The binder covered a mixed surface on an Rrf2 family transcriptional regulator from Planctomycetota: a helical face with exposed leucines, a pair of short strands, and between those strands a loop rich in glycine and arginine. The structures and every effect on binding described here were computed, not measured.

The target sequence: MEAKKMKISRSTGYALVAVGYIAQYYKEGAVLASRISKQYNIPLEYLLKILQQLVRANVLRSKRGPRGGFFLARPAENITLLEIIEAVDGPLFSHLQLAEQTNNEPFSLKMEKVCRQATEKVRDIFNAAKLGDTLAD

The starting binder, a minibinder of 84 residues: ETAVDKEMKKLVKEYFKEAEKDPEIQEEFYDNLMIFYLELSEKEKKQLLKWAEKNAKAILKEAKKRGLNQLGVPFEEFIEFISQ

In silico complex, binder last:
Amino acid sequence: MEAKKMKISRSTGYALVAVGYIAQYYKEGAVLASRISKQYNIPLEYLLKILQQLVRANVLRSKRGPRGGFFLARPAENITLLEIIEAVDGPLFSHLQLAEQTNNEPFSLKMEKVCRQATEKVRDIFNAAKLGDTLAD
Amino acid sequence: ETAVDKEMKKLVKEYFKEAEKDPEIQEEFYDNLMIFYLELSEKEKKQLLKWAEKNAKAILKEAKKRGLNQLGVPFEEFIEFISQ
Repeated sequence: MEAKKMKISRSTGYALVAVGYIAQYYKEGAVLASRISKQYNIPLEYLLKILQQLVRANVLRSKRGPRGGFFLARPAENITLLEIIEAVDGPLFSHLQLAEQTNNEPFSLKMEKVCRQATEKVRDIFNAAKLGDTLAD
Repeated sequence: ETAVDKEMKKLVKEYFKEAEKDPEIQEEFYDNLMIFYLELSEKEKKQLLKWAEKNAKAILKEAKKRGLNQLGVPFEEFIEFISQ
């Protein structure tokens, strides 16, 4: 199997729903992590770690103090699902090293190429998917 | 006193100023305490725990004295969390 699996973790699932909630409800103020936690049954401290990753990735901003919380760093139409996924799970690409395992057998090189192509298609799909396109009117 | 101590004092003081008659402040306060803590380095987390050992009782007393359960309850939960 590939050295680093192309998978969408539970953390990424939480990140996607958290960002969706924030995008839908931040209109008049920052959104509290505890509200998201209660809405979707996400452990609060785990959610806060995910939200911090999203802040570091310039998907969210946070504000401390009274009336603080989280809000989008950029308009929803300028945020991709790929950015959200990679903020939590790291870059999506194939690290599969079949050629190394087989001392460069031709079949393993061809299989490795197919895996890289599949990974690139997945990245293209997520990079084309804008957060804004997922929101209700 | 450390930079961490100063920042925690400031956060608590800001919420004591804002707490009067805001029933939703409880969730906000807890979230802000947790954000503050989770952004700290391991060294800074130890500094905060020492600060909490010295200061938590006084802060809880002040919250109780002023009838501010919306501060006292989340603060106590926070202290319990960081103390494990």

The binder's second helix made most of the contacts, while its first helix met the target's loop, R64 to G68. Each step edited the reference, meaning the best binder up to that point, and was compared with it.

The run began with P74E, in the binder's fourth helix, where the proline had no steady contact with the target. The computational call was that binding went up, and P74E entered the reference. The glutamate made no steady contact either, but binder E18 and D22 gained salt bridges to target R67 and binder I25 met target P66, while a few contacts of binder E27, E28 and D31 lapsed. Removing a proline may have steadied the helix, though the contacts offered no direct explanation.

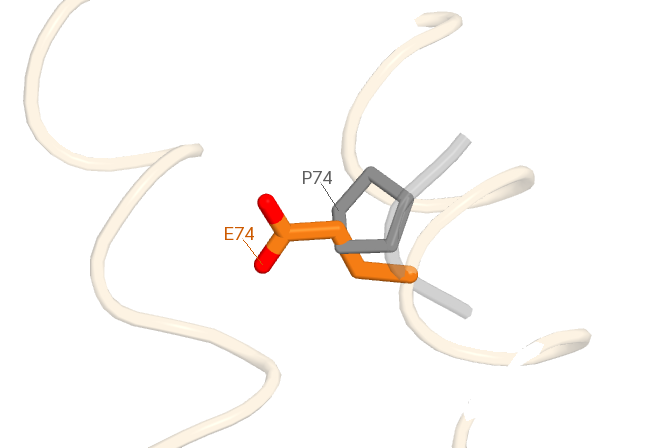
Close-up of P74E, with the old side chain gray and the new one orange; target residues, blue in these close-ups, are too distant to be drawn here. The close-ups each come from a single predicted structure, whose polar contacts are dashed; a bond that most other predictions lack is treated as absent in the text.

The next step combined Y15F and F36Y. In the first helix, Y15 had rested against target G65 and P66 and hydrogen bonded to the G65 backbone; in the second, F36 had leaned on target R64. The predicted consequence for complex formation was a gain, and both edits were carried forward. F15 kept the loop contacts without the hydrogen bond, Y36 stayed on R64, and binder E7 also came against R64. The hydroxyl at 15 seemed dispensable, but neither edit could be credited alone.

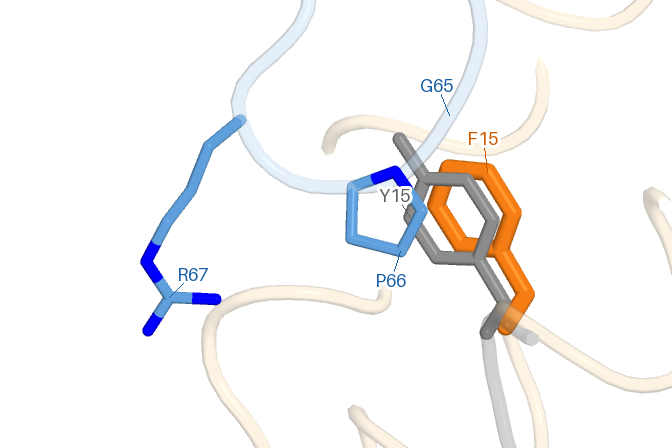
Y15F beside target G65, P66 and R67.

N32S shortened a second-helix residue that had touched target G65 and hydrogen bonded to its backbone. Under this variant, the modelled interaction was strongly favoured, and it became the reference. Serine kept the hydrogen bond without pressing against G65, and binder I35 gained contact with target S62, although the bridge from binder D22 to target R67 went. A smaller polar side chain probably let the helix settle more comfortably against the loop.

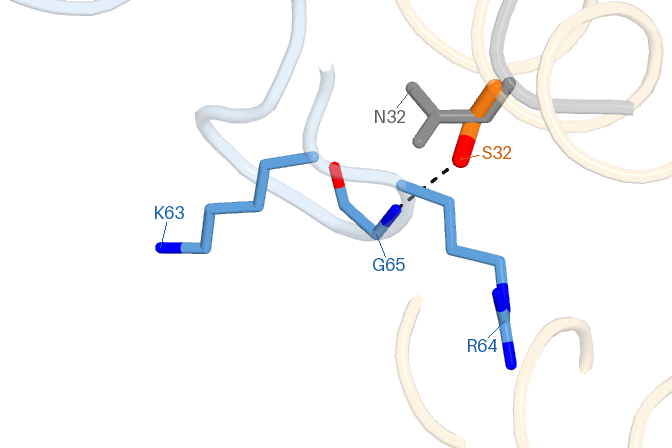
N32S with target K63, R64 and G65.

E7R reversed the charge of a first-helix residue that formed a salt bridge with target R64. With this edit, the binder was predicted to bind less tightly, and the reference stood. The arginine had no steady target contact, as one might expect of a positive side chain offered to another arginine.

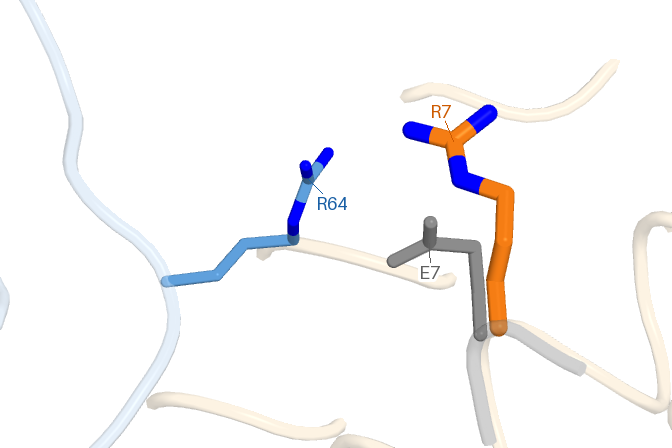
E7R and target R64.

E7N and Y36D then changed two partners of target R64, the bridging glutamate and the tyrosine lying against it. The call here was that predicted binding went down, so neither was kept. N7 made a backbone hydrogen bond with R64, and D36 touched it and formed a salt bridge. However, binder E39 lost its own bridge to R64, binder E27 lost one to target R35, and binder I35 left target S62. The aspartate may simply have displaced an existing partner, though the two edits could not be separated.

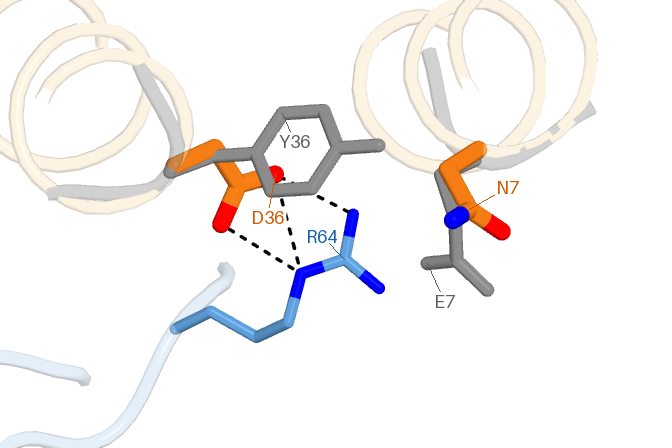
Y36D and E7N around target R64.

Y30E replaced a second-helix tyrosine that lay against target L44 and E45 and hydrogen bonded to E45. For complex formation, the computed result was a loss, and the tyrosine stayed. The glutamate only grazed L44. It likely gave up the ring's cover of that leucine while bringing a negative charge near the target's own.

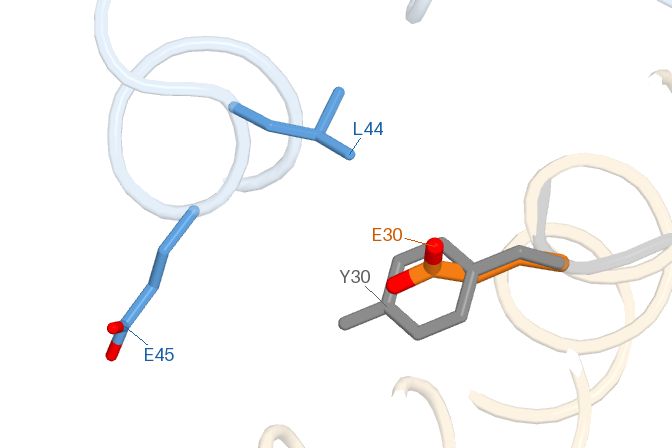
Y30E next to target L44 and E45.

I35T altered the middle of the second helix, where the isoleucine nestled among target S62, R64, G69 and F70 and its backbone hydrogen bonded to target Q52. The interaction was predicted to be disfavoured, and the edit was dropped. Threonine only brushed target L48, S62 and F70, and the bridge from binder E27 to target R35 disappeared. Although branched like isoleucine, it was probably too small and polar to fill the site.

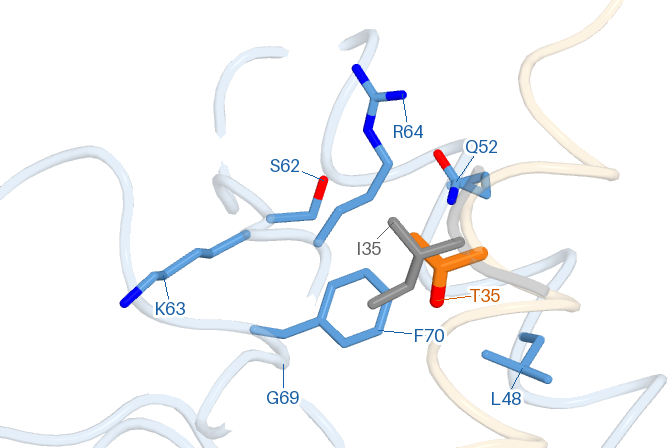
I35T among target L48, Q52, S62, K63, R64, G69 and F70.

E7G and S32E came together, at the glutamate bridging to target R64 and the serine bonded to the target G65 backbone. With them, the modelled binder appeared to bind far less tightly, and both were discarded. G7 had no steady contact. E32 kept the hydrogen bond, pressed against R64 and G65 and bridged to R64, but binder Y30, D31 and I35 each lost a contact. Crowding at 32 would fit the earlier result with serine, although the lost bridge and glycine's poor helix propensity could also have contributed.

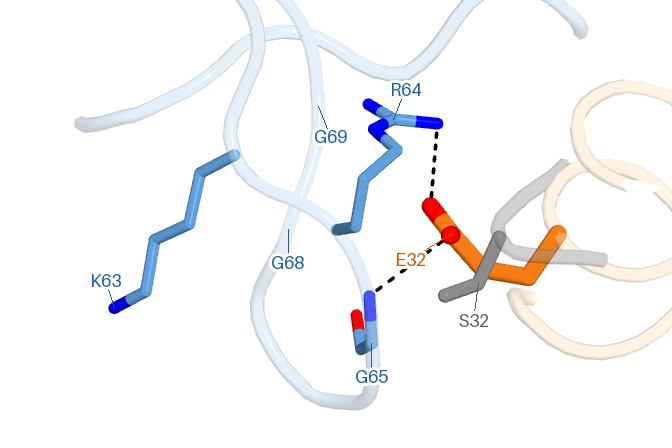
S32E with target K63, R64, G65, G68 and G69.

F15I and Y36W exchanged the ring lying on target G65 and P66 and the ring beside target R64. The computational verdict was that binding fell steeply, and the reference was unchanged. No reliable bound arrangement emerged, so there were no new contacts to read. Isoleucine may have matched the loop less well than a flat ring, or tryptophan may have been too bulky.

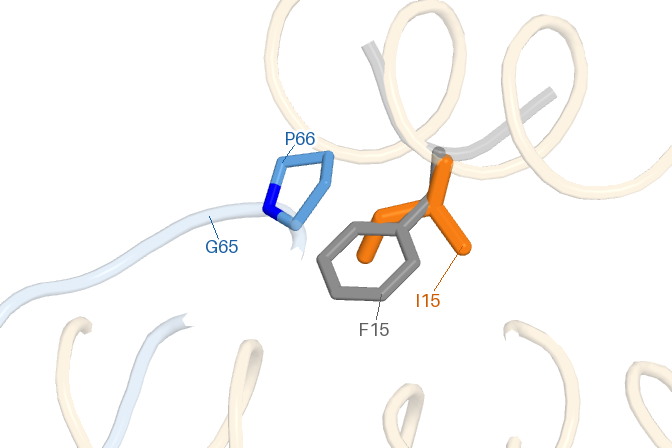
F15I beside target G65 and P66.

I35L tried an isomer of the isoleucine that touched target S62, R64, G69 and F70. The expected effect on complex formation was a loss, so isoleucine remained. Leucine kept R64, G69 and F70 but lacked the S62 contact and the backbone bond to target Q52, and binder Y30 no longer lay against target E45. Together with the threonine result, this suggested that shape mattered here as well as hydrophobicity.

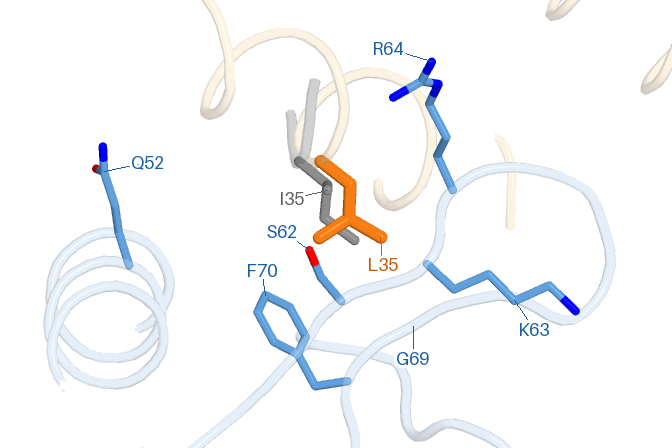
I35L among target Q52, S62, K63, R64, G69 and F70.

The following step paired E14Q with E28L. E14, in the first helix, had touched target P66; E28, in the second, had rested on target L32 and hydrogen bonded to the backbone of target R67. Under this variant, the predicted interaction was heavily disfavoured, and it was set aside. The binder could not be placed on the target with confidence. Leucine's side chain cannot form a hydrogen bond, which was one plausible cause, but E14Q was never tested alone.

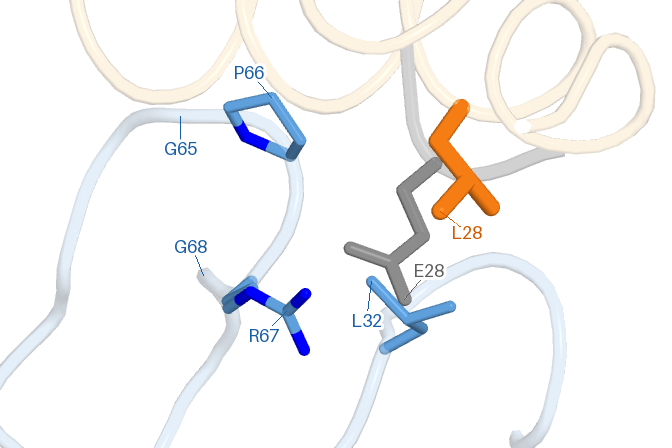
E28L with target L32 and G65 through G68.

E28A and Y30W changed that same glutamate and the tyrosine against target L44 and E45. With the pair, the binder was predicted to hold the target much less tightly, and neither was adopted. A28 still touched target L32 but lost the bond to the R67 backbone, while W30 lay on target L44 and L48 and no longer engaged E45. Contacts gained by binder E7, E27 and D31 evidently did not compensate. Either lost hydrogen bond could have mattered.

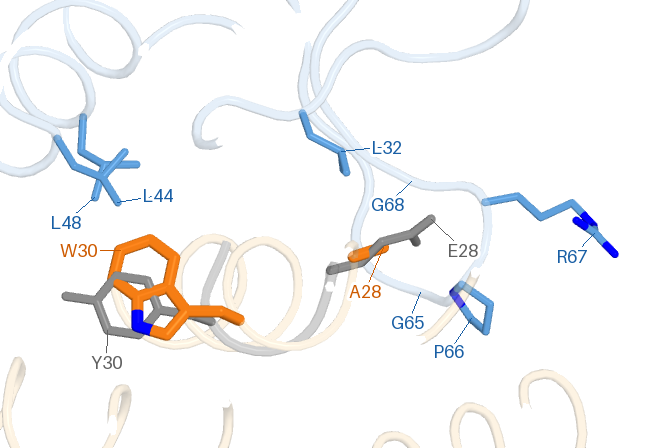
E28A and Y30W with target L32, L44, L48 and G65 through G68.

E28Q, on its own, removed the charge from the residue touching target L32 and the R67 backbone. The call was that predicted binding stayed flat, and the reference kept its glutamate. Glutamine preserved both interactions. Set beside the leucine and alanine variants, this suggested that the position needed reach and hydrogen bonding more than charge, though those variants each carried a second edit.

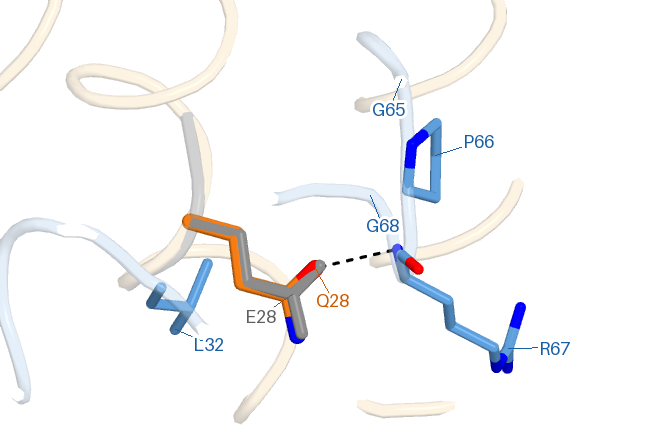
E28Q with target L32 and G65 through G68.

S83A changed a serine near the end of the fourth helix that had no steady target contact. It made essentially no difference to computed complex formation and was not retained. The alanine also stayed clear of the target, which probably explained the indifference.

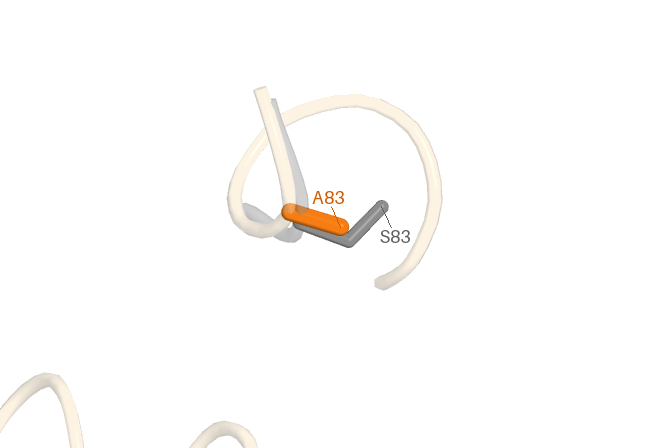
S83A, with no target residue near enough to be drawn.

M34Y and L38Y put rings on successive turns of the second helix, where M34 had touched target L48 and L38 had touched target L48, K49 and Q52. Under this variant, the modelled interaction was disfavoured, and the originals stayed. Y34 still met L48, but Y38 kept only Q52. Nearby contacts shifted, with binder Y30 moving from target E45 toward L48. The two rings together probably fitted this helical face less well than the aliphatic pair.

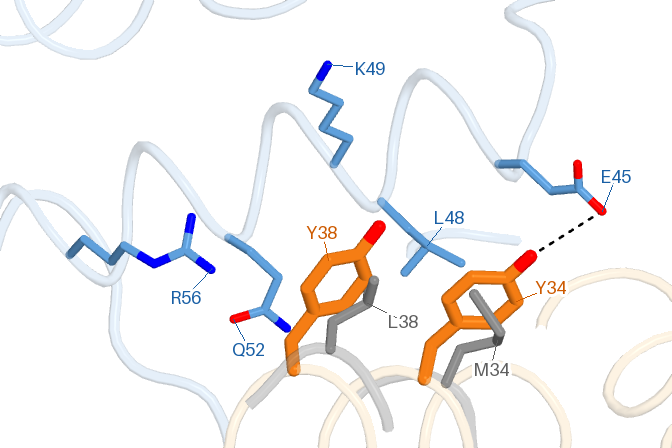
L38Y and M34Y facing target E45, L48, K49, Q52 and R56.

E18Q and F81R came next. In the first helix, E18 had touched target P66 and bridged to target R67; in the fourth, F81 had lain against target E45. With these edits, the binder appeared in the prediction to bind less tightly, and they were left behind. Q18 kept P66 but lost the bridge, while binder D22 gained one to R67. R81 formed a salt bridge with E45, but binder Y30 lost its hold on that residue, hydrogen bond included. The new ion pairs may not have repaid what was lost, and neither edit could be singled out.

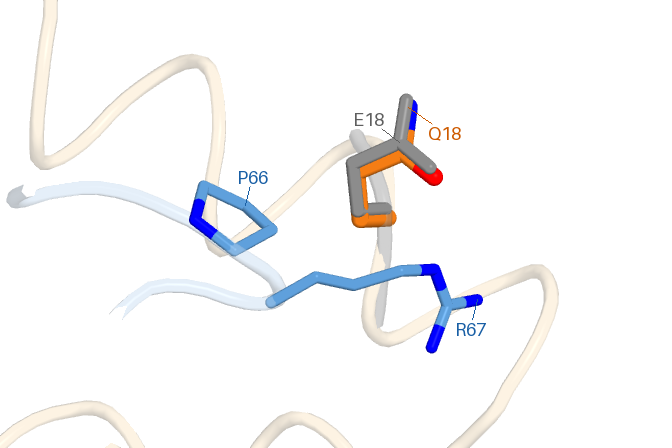
E18Q beside target P66 and R67.

I25D placed an acid in the second helix where isoleucine had rested against target P66 and R67. The computed call was that binding went down, and I25 stayed. The aspartate bridged to R67 but gave up the nonpolar contacts, and binder E27 lost its bridge to target R35. Covering the proline was probably worth more than another exposed charge pair.

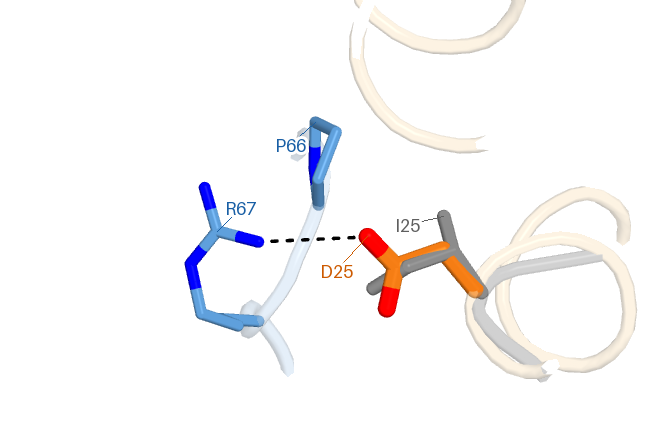
I25D beside target P66 and R67.

T2D and F15G changed a loop threonine with no steady target contact and the phenylalanine on target G65 and P66. The predicted consequence for complex formation was a large loss, and the pair was rejected. No trustworthy complex could be modelled. Glycine seemed the likelier cause, since it removed the ring and could loosen the first helix, but it was not isolated from T2D.

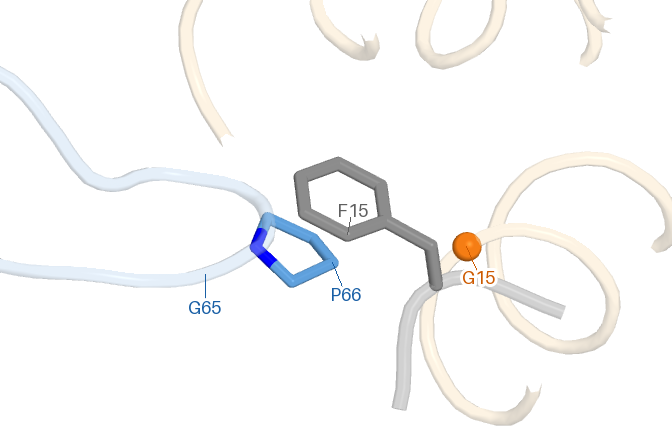
F15G beside target G65 and P66.

The best design overall carried P74E, Y15F, F36Y and N32S. It was predicted to bind far better than the starting binder, with a confidently modelled interface.

Its sequence: ETAVDKEMKKLVKEFFKEAEKDPEIQEEFYDSLMIYYLELSEKEKKQLLKWAEKNAKAILKEAKKRGLNQLGVEFEEFIEFISQ

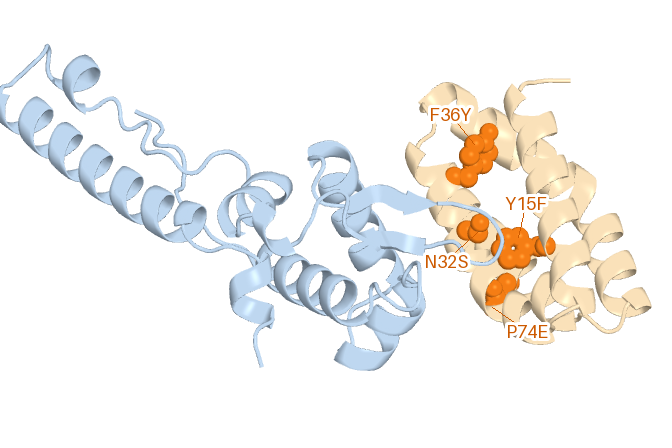
The whole final complex, with the target pale blue, the binder pale orange and the side chains that differ from the start as orange spheres.

For this target, the predictions favoured a binder that fitted closely around the loop from R64 to G68. That meant a small hydrogen-bonding serine at binder position 32, isoleucine at 35 against the strands, and a nonpolar side chain at 25 over target P66. An aromatic ring at 15 and glutamate or glutamine at 28 also appeared important, although the evidence against the alternatives came from paired edits. Acidic E7, E18 and E39 met the loop's arginines, with Y36 alongside target R64.

On the target's helices, the favoured design placed Y30 against L44 and E45, F81 beside E45, and aliphatic M34 and L38 over L48. Binder D31 hydrogen bonded to target A33 and S34, and binder E27 bridged to target R35, but neither was ever varied. The predictions argued against a positive charge at 7, a long side chain at 32, and trading a fitted nonpolar contact or an existing hydrogen bond for an extra salt bridge.